# Shaping a nanobody against a Planctomycetia thioesterase

The site on this Planctomycetia thioesterase posed a mixed chemical problem. Leucines and valines lay among acidic and basic side chains and exposed loop backbone, so a nanobody had to cover greasy surface without stranding polar groups. All structures and binding outcomes here were predicted by a computer model, and none was measured.

Target sequence: MGFEVQPGGVGEAHIELKCGSHLHNPMHRVHGGAIAALADAAMGIAFGRTLLDDEDFSTIEMKVNFLRPVKDGVITAEAKVLERGLRIGFVECTIRNARGKRVATGSCTCTVISN

Starting nanobody: QVQLVESGGGLVQAGGSLRLSCAASGNISSINVMGWYRQTPGSQRELVATIRRGIPSDAGNTNYVDSVKGRFTISGDNAKNTVYLQMSSLKPEDTAVYYCNLRSPRYYEGGSYSYWGQGTQVTVSS

The two are predicted to dock like this:
Amino acid sequence: MGFEVQPGGVGEAHIELKCGSHLHNPMHRVHGGAIAALADAAMGIAFGRTLLDDEDFSTIEMKVNFLRPVKDGVITAEAKVLERGLRIGFVECTIRNARGKRVATGSCTCTVISN
Amino acid sequence: QVQLVESGGGLVQAGGSLRLSCAASGNISSINVMGWYRQTPGSQRELVATIRRGIPSDAGNTNYVDSVKGRFTISGDNAKNTVYLQMSSLKPEDTAVYYCNLRSPRYYEGGSYSYWGQGTQVTVSS
């Protein structure tokens, strides 16, 4: 997929994706599956950055809203953990194009698995 | 990196009290677990008490080994990055070296970290 993961703090993730024809649907736009995969990766990395070495997680539910089409250029996902309880977490993500316009949003619920 | 400095150990009569302090410095993550372990010669370090920091939880940010419940209290001062162990009703079997520990979250690009203090001796005379 070409995800460029940046360094980040606890509960945060920043991922860049260069979009081109390899991600296009038949209408010459980035297909929703690629945008959803970017959101999932960003939220998963953000939540993973809250885990102790004896913890893992699973995503229970994810939702993505597609707000603008994407043809090419760089899109950027920013994810932030909004809630990190003992067992349950909630993560939000916003994906923007190079002009700063929101092309998608995402959210997910995660569960903490103790090992 | 993270450094932990313990203080407050010493000699005390059975039934007495001590307060241990552990000051953390360095690059401390916003979510961590700090705690106290103790060790006697020839044994493994034993968990005494832990406190979760940076996770909202009404039901369980502290944990204690059964042998100290009701006698020891772990607490924190987030402004000073310091945790305390208030030890009451001390018994000779509480005699040990007490170590402070801090565990950081796992980062995506790296592993989690566990840091230890130098230890402070607690001796309870009968």

Numbering runs sequentially along each chain, with no antibody scheme. Swaps always refer to the nanobody, and each mutant was compared with the baseline, the best design so far.

At the start, CDR1 rested on target V10, T50 and L52, and CDR2 on target R84, G85 and L86. CDR3 ran along target T50 to D56, pairing two arginines with aspartates.

## 1. R52→F

With R52→F in CDR2, the modelled interaction got weaker. The arginine had packed against target L86, and the mutant had no reliable placement. Phenylalanine is a plausible partner for leucine, so that contact did not explain the loss.

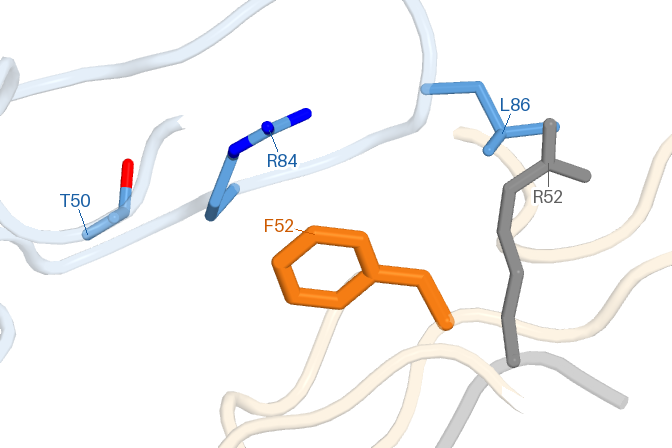
R52→F beside target T50, R84 and L86, with the old side chain gray, the new one orange and target residues blue. The close-ups each come from a single predicted structure, whose polar contacts are dashed; only those that persist from model to model count as bonds in the text.

## 2. S114→D

The CDR3 swap S114→D left predicted binding about level, and the baseline stayed. Neither side chain held a steady contact, so the added charge had no evident partner. Nanobody E109 gained packing on target P7, to no clear benefit.

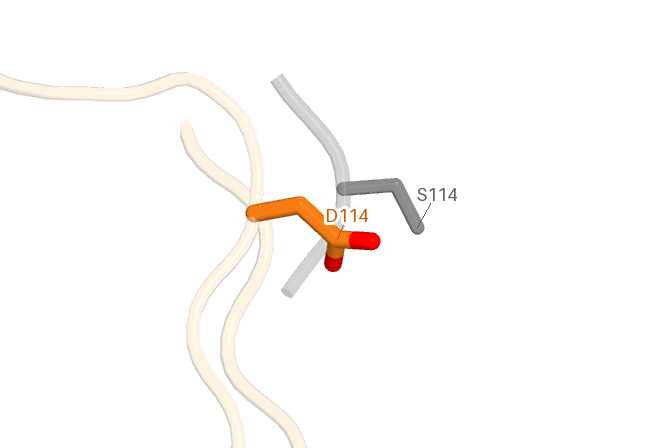
S114→D, with no target residue near enough to draw.

## 3. S104→T

S104→T in CDR3 came out ahead in the prediction and became the baseline. Both residues only grazed target L52, but the pose shifted. Nanobody R106 gained a hydrogen bond to the backbone of target L52, and nanobody Y107 one to that of target G8.

In exchange, R106 lost its salt bridge to target D56, nanobody I55 left target G85, and nanobody R52 approached the like-charged target R84. Threonine's branched side chain may have helped indirectly, by reshaping the loop.

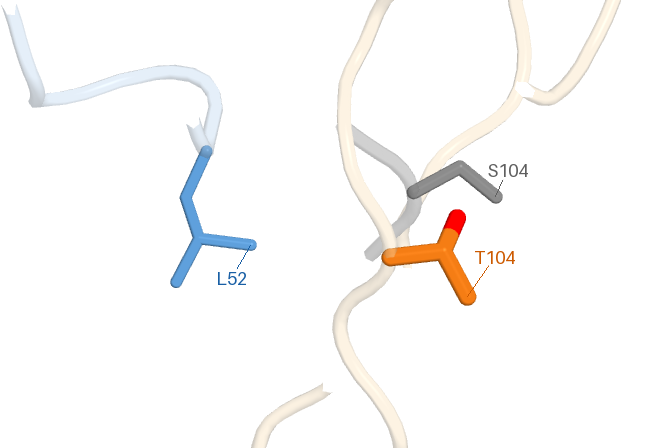
S104→T next to target L52.

## 4. R103→F and P105→D

Together, R103→F and P105→D in CDR3 made a far poorer predicted binder. R103 had formed salt bridges with target D53 and D54, while P105 had nestled against target V10, T50 and L52. The mutant found no dependable pose. Removing a positive charge near acids and pressing a carboxylate onto a largely nonpolar patch could each have hurt.

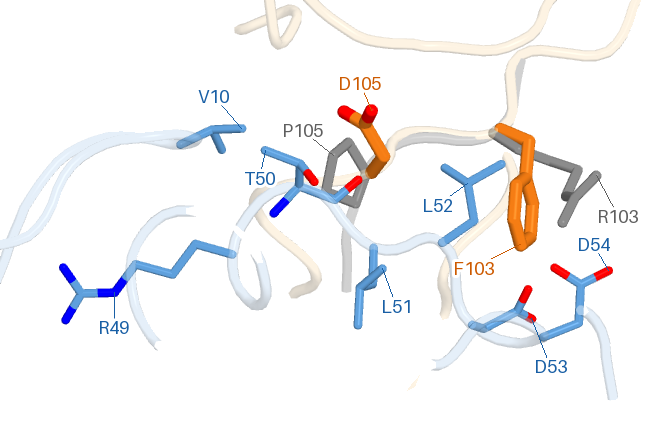
R103→F and P105→D laid onto the baseline pose, near target V10 and R49 through D54.

## 5. R103→I and T104→I

The pair R103→I and T104→I fell far behind in the prediction, and the model could not settle on a complex. Isoleucine could not reproduce the salt bridges from R103 to target D53 and D54. It also added bulk where T104 had just brushed target L52. The two effects could not be separated.

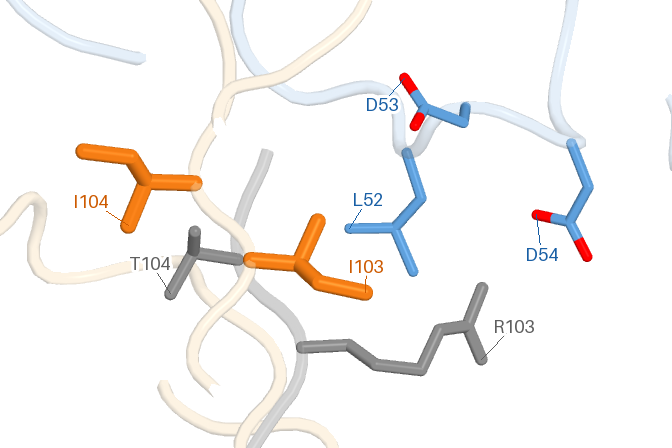
R103→I and T104→I with target L52, D53 and D54.

## 6. I55→S, P56→T, R103→Y and R106→V

Combining I55→S and P56→T in CDR2 with R103→Y and R106→V in CDR3 made the modelled interaction much weaker. I55 had packed along target L82 to R84, with a backbone hydrogen bond to the latter, while P56 had lain at the fringe. The two arginines had engaged the target's L51 to E55 stretch. With both loops altered and no credible pose left, no single swap could be blamed.

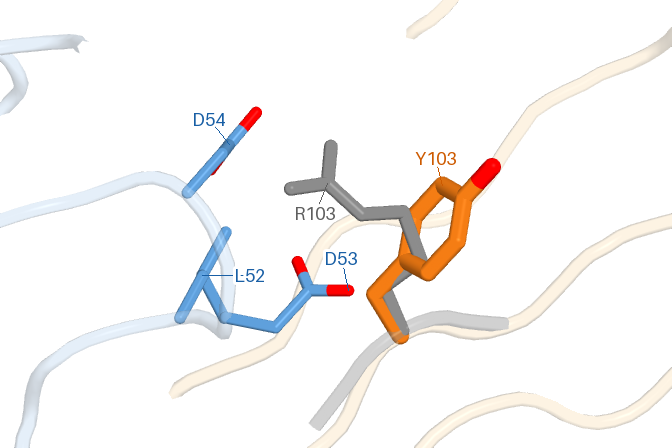
R103→Y laid onto the baseline pose, near target L52, D53 and D54.

## 7. Y107→R

Y107→R in CDR3 gave a poorer predicted binder. The tyrosine had packed on target G8 and R49 and hydrogen-bonded to the glycine's backbone. Arginine made no lasting contact, perhaps repelled by target R49. Next door, nanobody R106 lost its hydrogen bonds to the backbone of target L52 and E55.

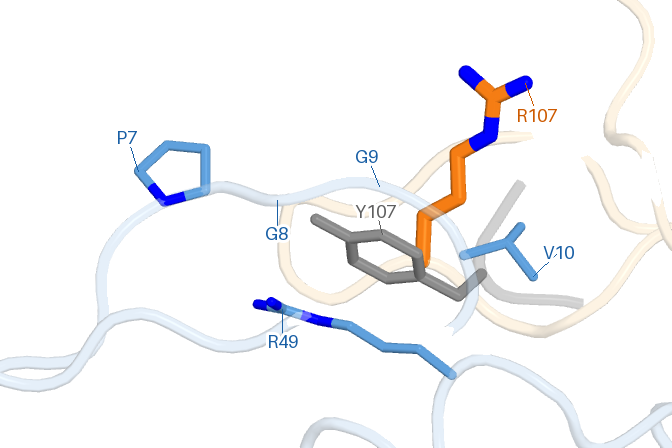
Y107→R beside target P7 to V10 and R49.

## 8. V33→K and R106→N

Predicted binding dropped sharply with V33→K in CDR1 and R106→N in CDR3, and no trustworthy pose emerged. V33 had packed on target L52, an unlikely home for a charge. R106 had lain over target D53 and reached the backbone of target L52 and E55, a span the shorter asparagine might not cover. Either swap could have been responsible.

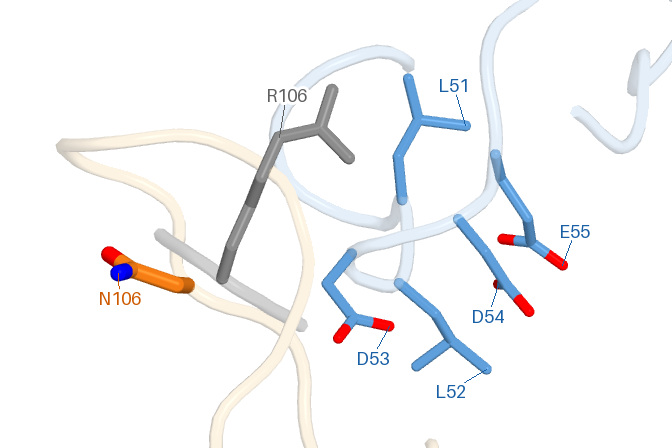
R106→N laid onto the baseline pose, along target L51 to E55.

## 9. Y113→R

The CDR3 mutant Y113→R came out behind in the prediction. Tyrosine had packed against target D53, and arginine, despite its complementary charge, formed no steady contact. Nanobody I31 also lost target T50, and nanobody R52 traded target L86 for R84. A nearby acid did not guarantee a salt bridge, and the flat ring probably fitted better.

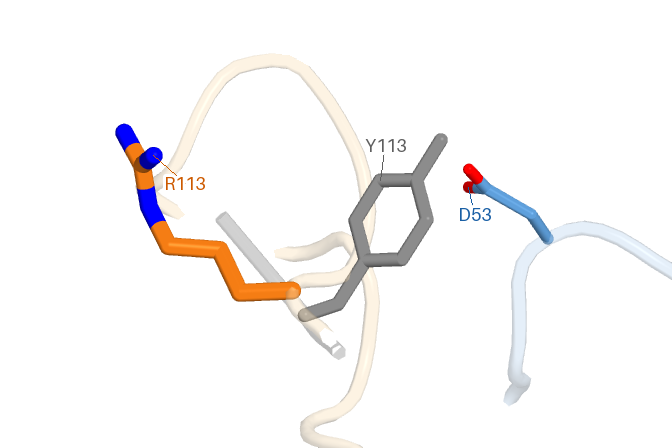
Y113→R next to target D53.

## 10. T104→Y

On its own, T104→Y greatly weakened the modelled interaction. Threonine had made only glancing contact with target L52, yet the tyrosine mutant could not be placed convincingly. This suggested a position with little room, or one that set the shape of CDR3.

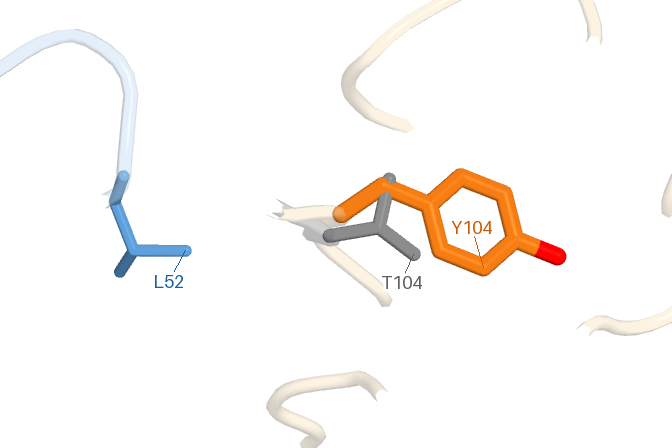
T104→Y beside target L52.

## 11. S29→A and R106→Y

S29→A in CDR1 with R106→Y yielded a much poorer predicted binder. Position 29 skimmed target V10 before and after. Y106, however, merely brushed target R49, giving up the arginine's hydrogen bonds to target L51, L52 and E55.

The pose shifted, pulling nanobody Y107 off target G8, while nanobody I55 and P105 picked up target G85 and L51, respectively. The contacts pointed toward position 106, though neither swap was tested alone.

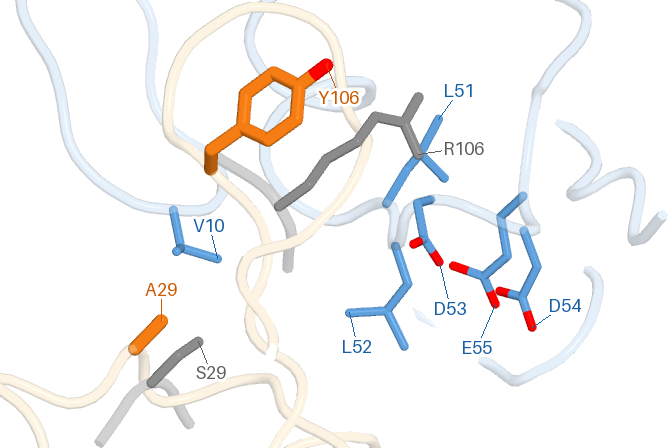
R106→Y and S29→A with target V10 and L51 to E55.

## 12. I31→V, R103→K, R106→K and Y108→L

With I31→V in CDR1 and R103→K, R106→K and Y108→L in CDR3, the modelled interaction got stronger, and all four were carried forward. V31 packed on target V10, whereas isoleucine had met target T50 and R84. L108 took over the tyrosine's contact with target V10.

K106 kept the backbone hydrogen bond to target L51 but lost the arginine's other contacts. K103 only grazed target L52, so the salt bridges to target D53 and D54 were dispensable here. Both positive charges survived, and aliphatic side chains may have suited target V10, but the contacts did not clearly explain the gain or single out a swap.

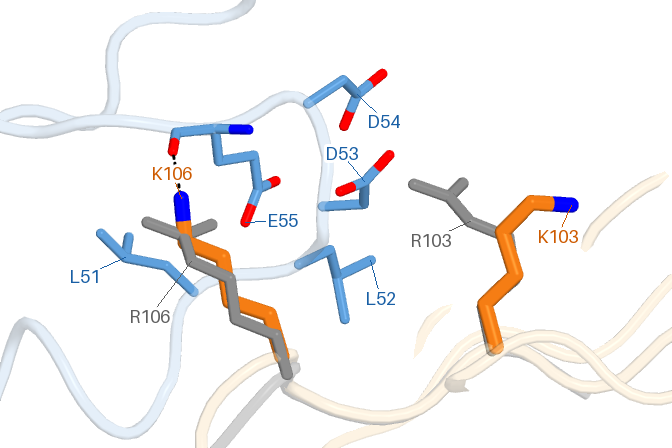
R103→K and R106→K along target L51 to E55.

## 13. R52→S, I55→F, P105→V and L108→P

The mutant carrying R52→S, I55→F, P105→V and L108→P trailed far behind in the prediction, with no well-defined pose. In CDR2, R52 had formed a salt bridge with target E55, and I55 had fitted against target V81, L82 and R84. In CDR3, P105 and L108 had both covered target V10. Disturbed packing or the relocated proline could have been the cause.

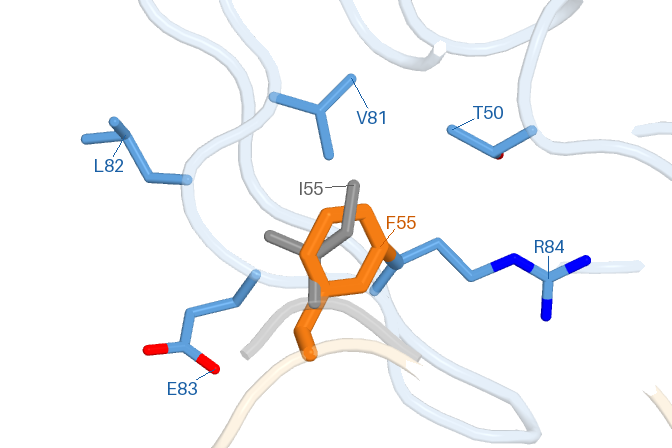
I55→F near target T50 and V81 to R84.

## 14. Y107→F

Y107→F, which removed just a hydroxyl, produced a far poorer predicted binder. Tyrosine had hydrogen-bonded to target R49 and the backbone of target G8. Phenylalanine packed on target G9 and R49 but made neither bond, and nanobody I55 lost target L82. As arginine had also fared worse here, the site appeared to favor ring and hydroxyl together.

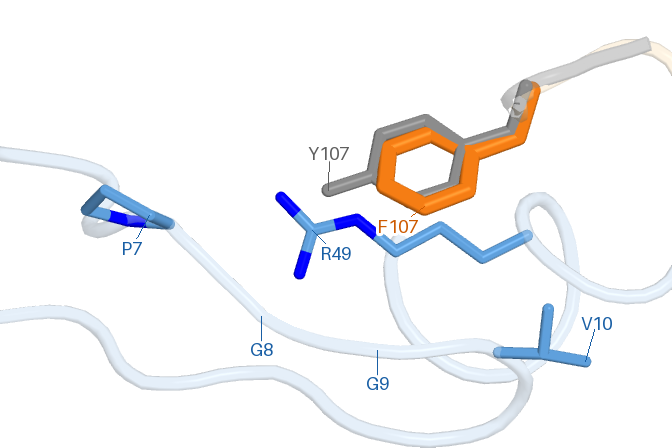
Y107→F beside target P7 to V10 and R49.

## 15. V31→I, I55→L, T104→S and L108→Y

Applying V31→I, I55→L, T104→S and L108→Y left the modelled interaction far weaker and the placement uncertain. Three swaps restored starting residues, at positions that had touched target V10 or skirted target L52. The fourth changed the branching of the side chain lying on target V81, L82 and R84. Shape may have mattered as well as hydrophobicity, but the reversions obscured leucine's role.

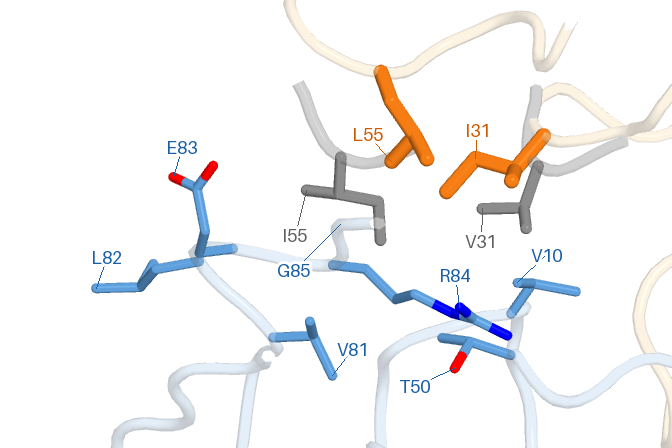
I55→L and V31→I laid onto the baseline pose, near target V10, T50 and V81 to G85.

## 16. R52→F and S114→D

R52→F with S114→D made a better predicted binder, and both joined the baseline. R52 had paired with target E55 and touched target L86, but sat close to the positive target R84. F52 gave up the salt bridge, removed that likely repulsion and packed across target R84, G85 and L86. Nanobody V31 gained target T50, while D114 remained out of contact.

The contacts pointed to the phenylalanine, although this mutant did not isolate it. R52→F alone had hurt the starting design, so its value apparently depended on the other swaps present.

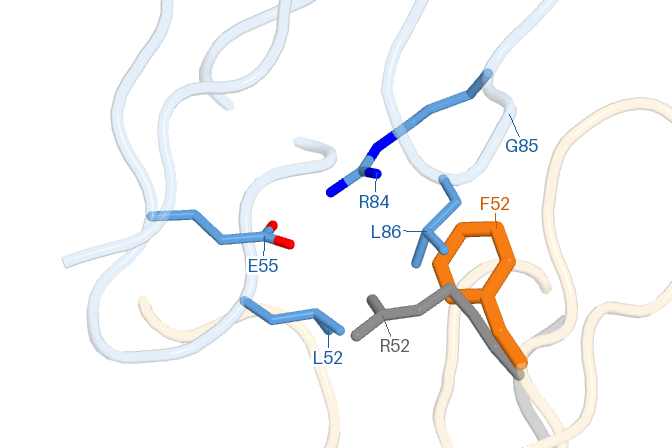
R52→F with target L52, E55 and R84 to L86.

## 17. G54→R

G54→R in CDR2 put the mutant far behind in the prediction, without a reliable pose. Glycine had lightly touched target R84. Arginine may have brought crowding and charge repulsion, or denied the loop a bend that glycine allowed.

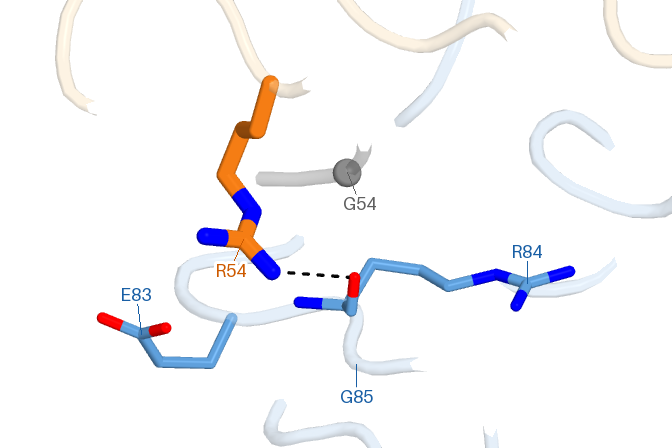
G54→R near target E83, R84 and G85.

## What the predictions favor

Mutant 16 was the best overall, a far better predicted binder than the start, with a confidently modelled interface. It carried I31→V, R52→F, R103→K, S104→T, R106→K, Y108→L and S114→D.

Final nanobody: QVQLVESGGGLVQAGGSLRLSCAASGNISSVNVMGWYRQTPGSQRELVATIFRGIPSDAGNTNYVDSVKGRFTISGDNAKNTVYLQMSSLKPEDTAVYYCNLKTPKYLEGGSYDYWGQGTQVTVSS

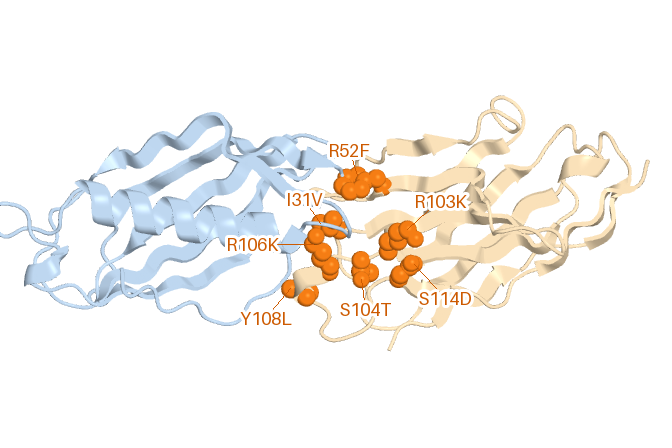
The final complex, with the target pale blue, the nanobody pale orange and side chains that differ from the start as orange spheres.

The predictions favored covering two patches with nonpolar side chains. Nanobody V31, P105 and L108 shared the surface around target V10, T50 and L52. Nanobody I55 and, in the mature background, F52 covered target V81 to L86, with framework N61 also touching target L86.

Along the target's acidic loop, they favored a long, positive side chain at nanobody position 106, where lysine finally packed on target L52 and D53 and bonded to the backbone of target L51 and E55. Position 103 did best when positive, even without salt bridges. Tyrosine was preferred at 113, against target D53, and at 107, against target R49, although Y107's hydrogen bonds were not evident in the final model.

The predictions argued against a bulky ring in place of nanobody T104, losing the Y107 hydroxyl, and arginine at nanobody positions 54, 107 or 113. Less certainly, they also disfavored charges facing the patch around target V10 and L52.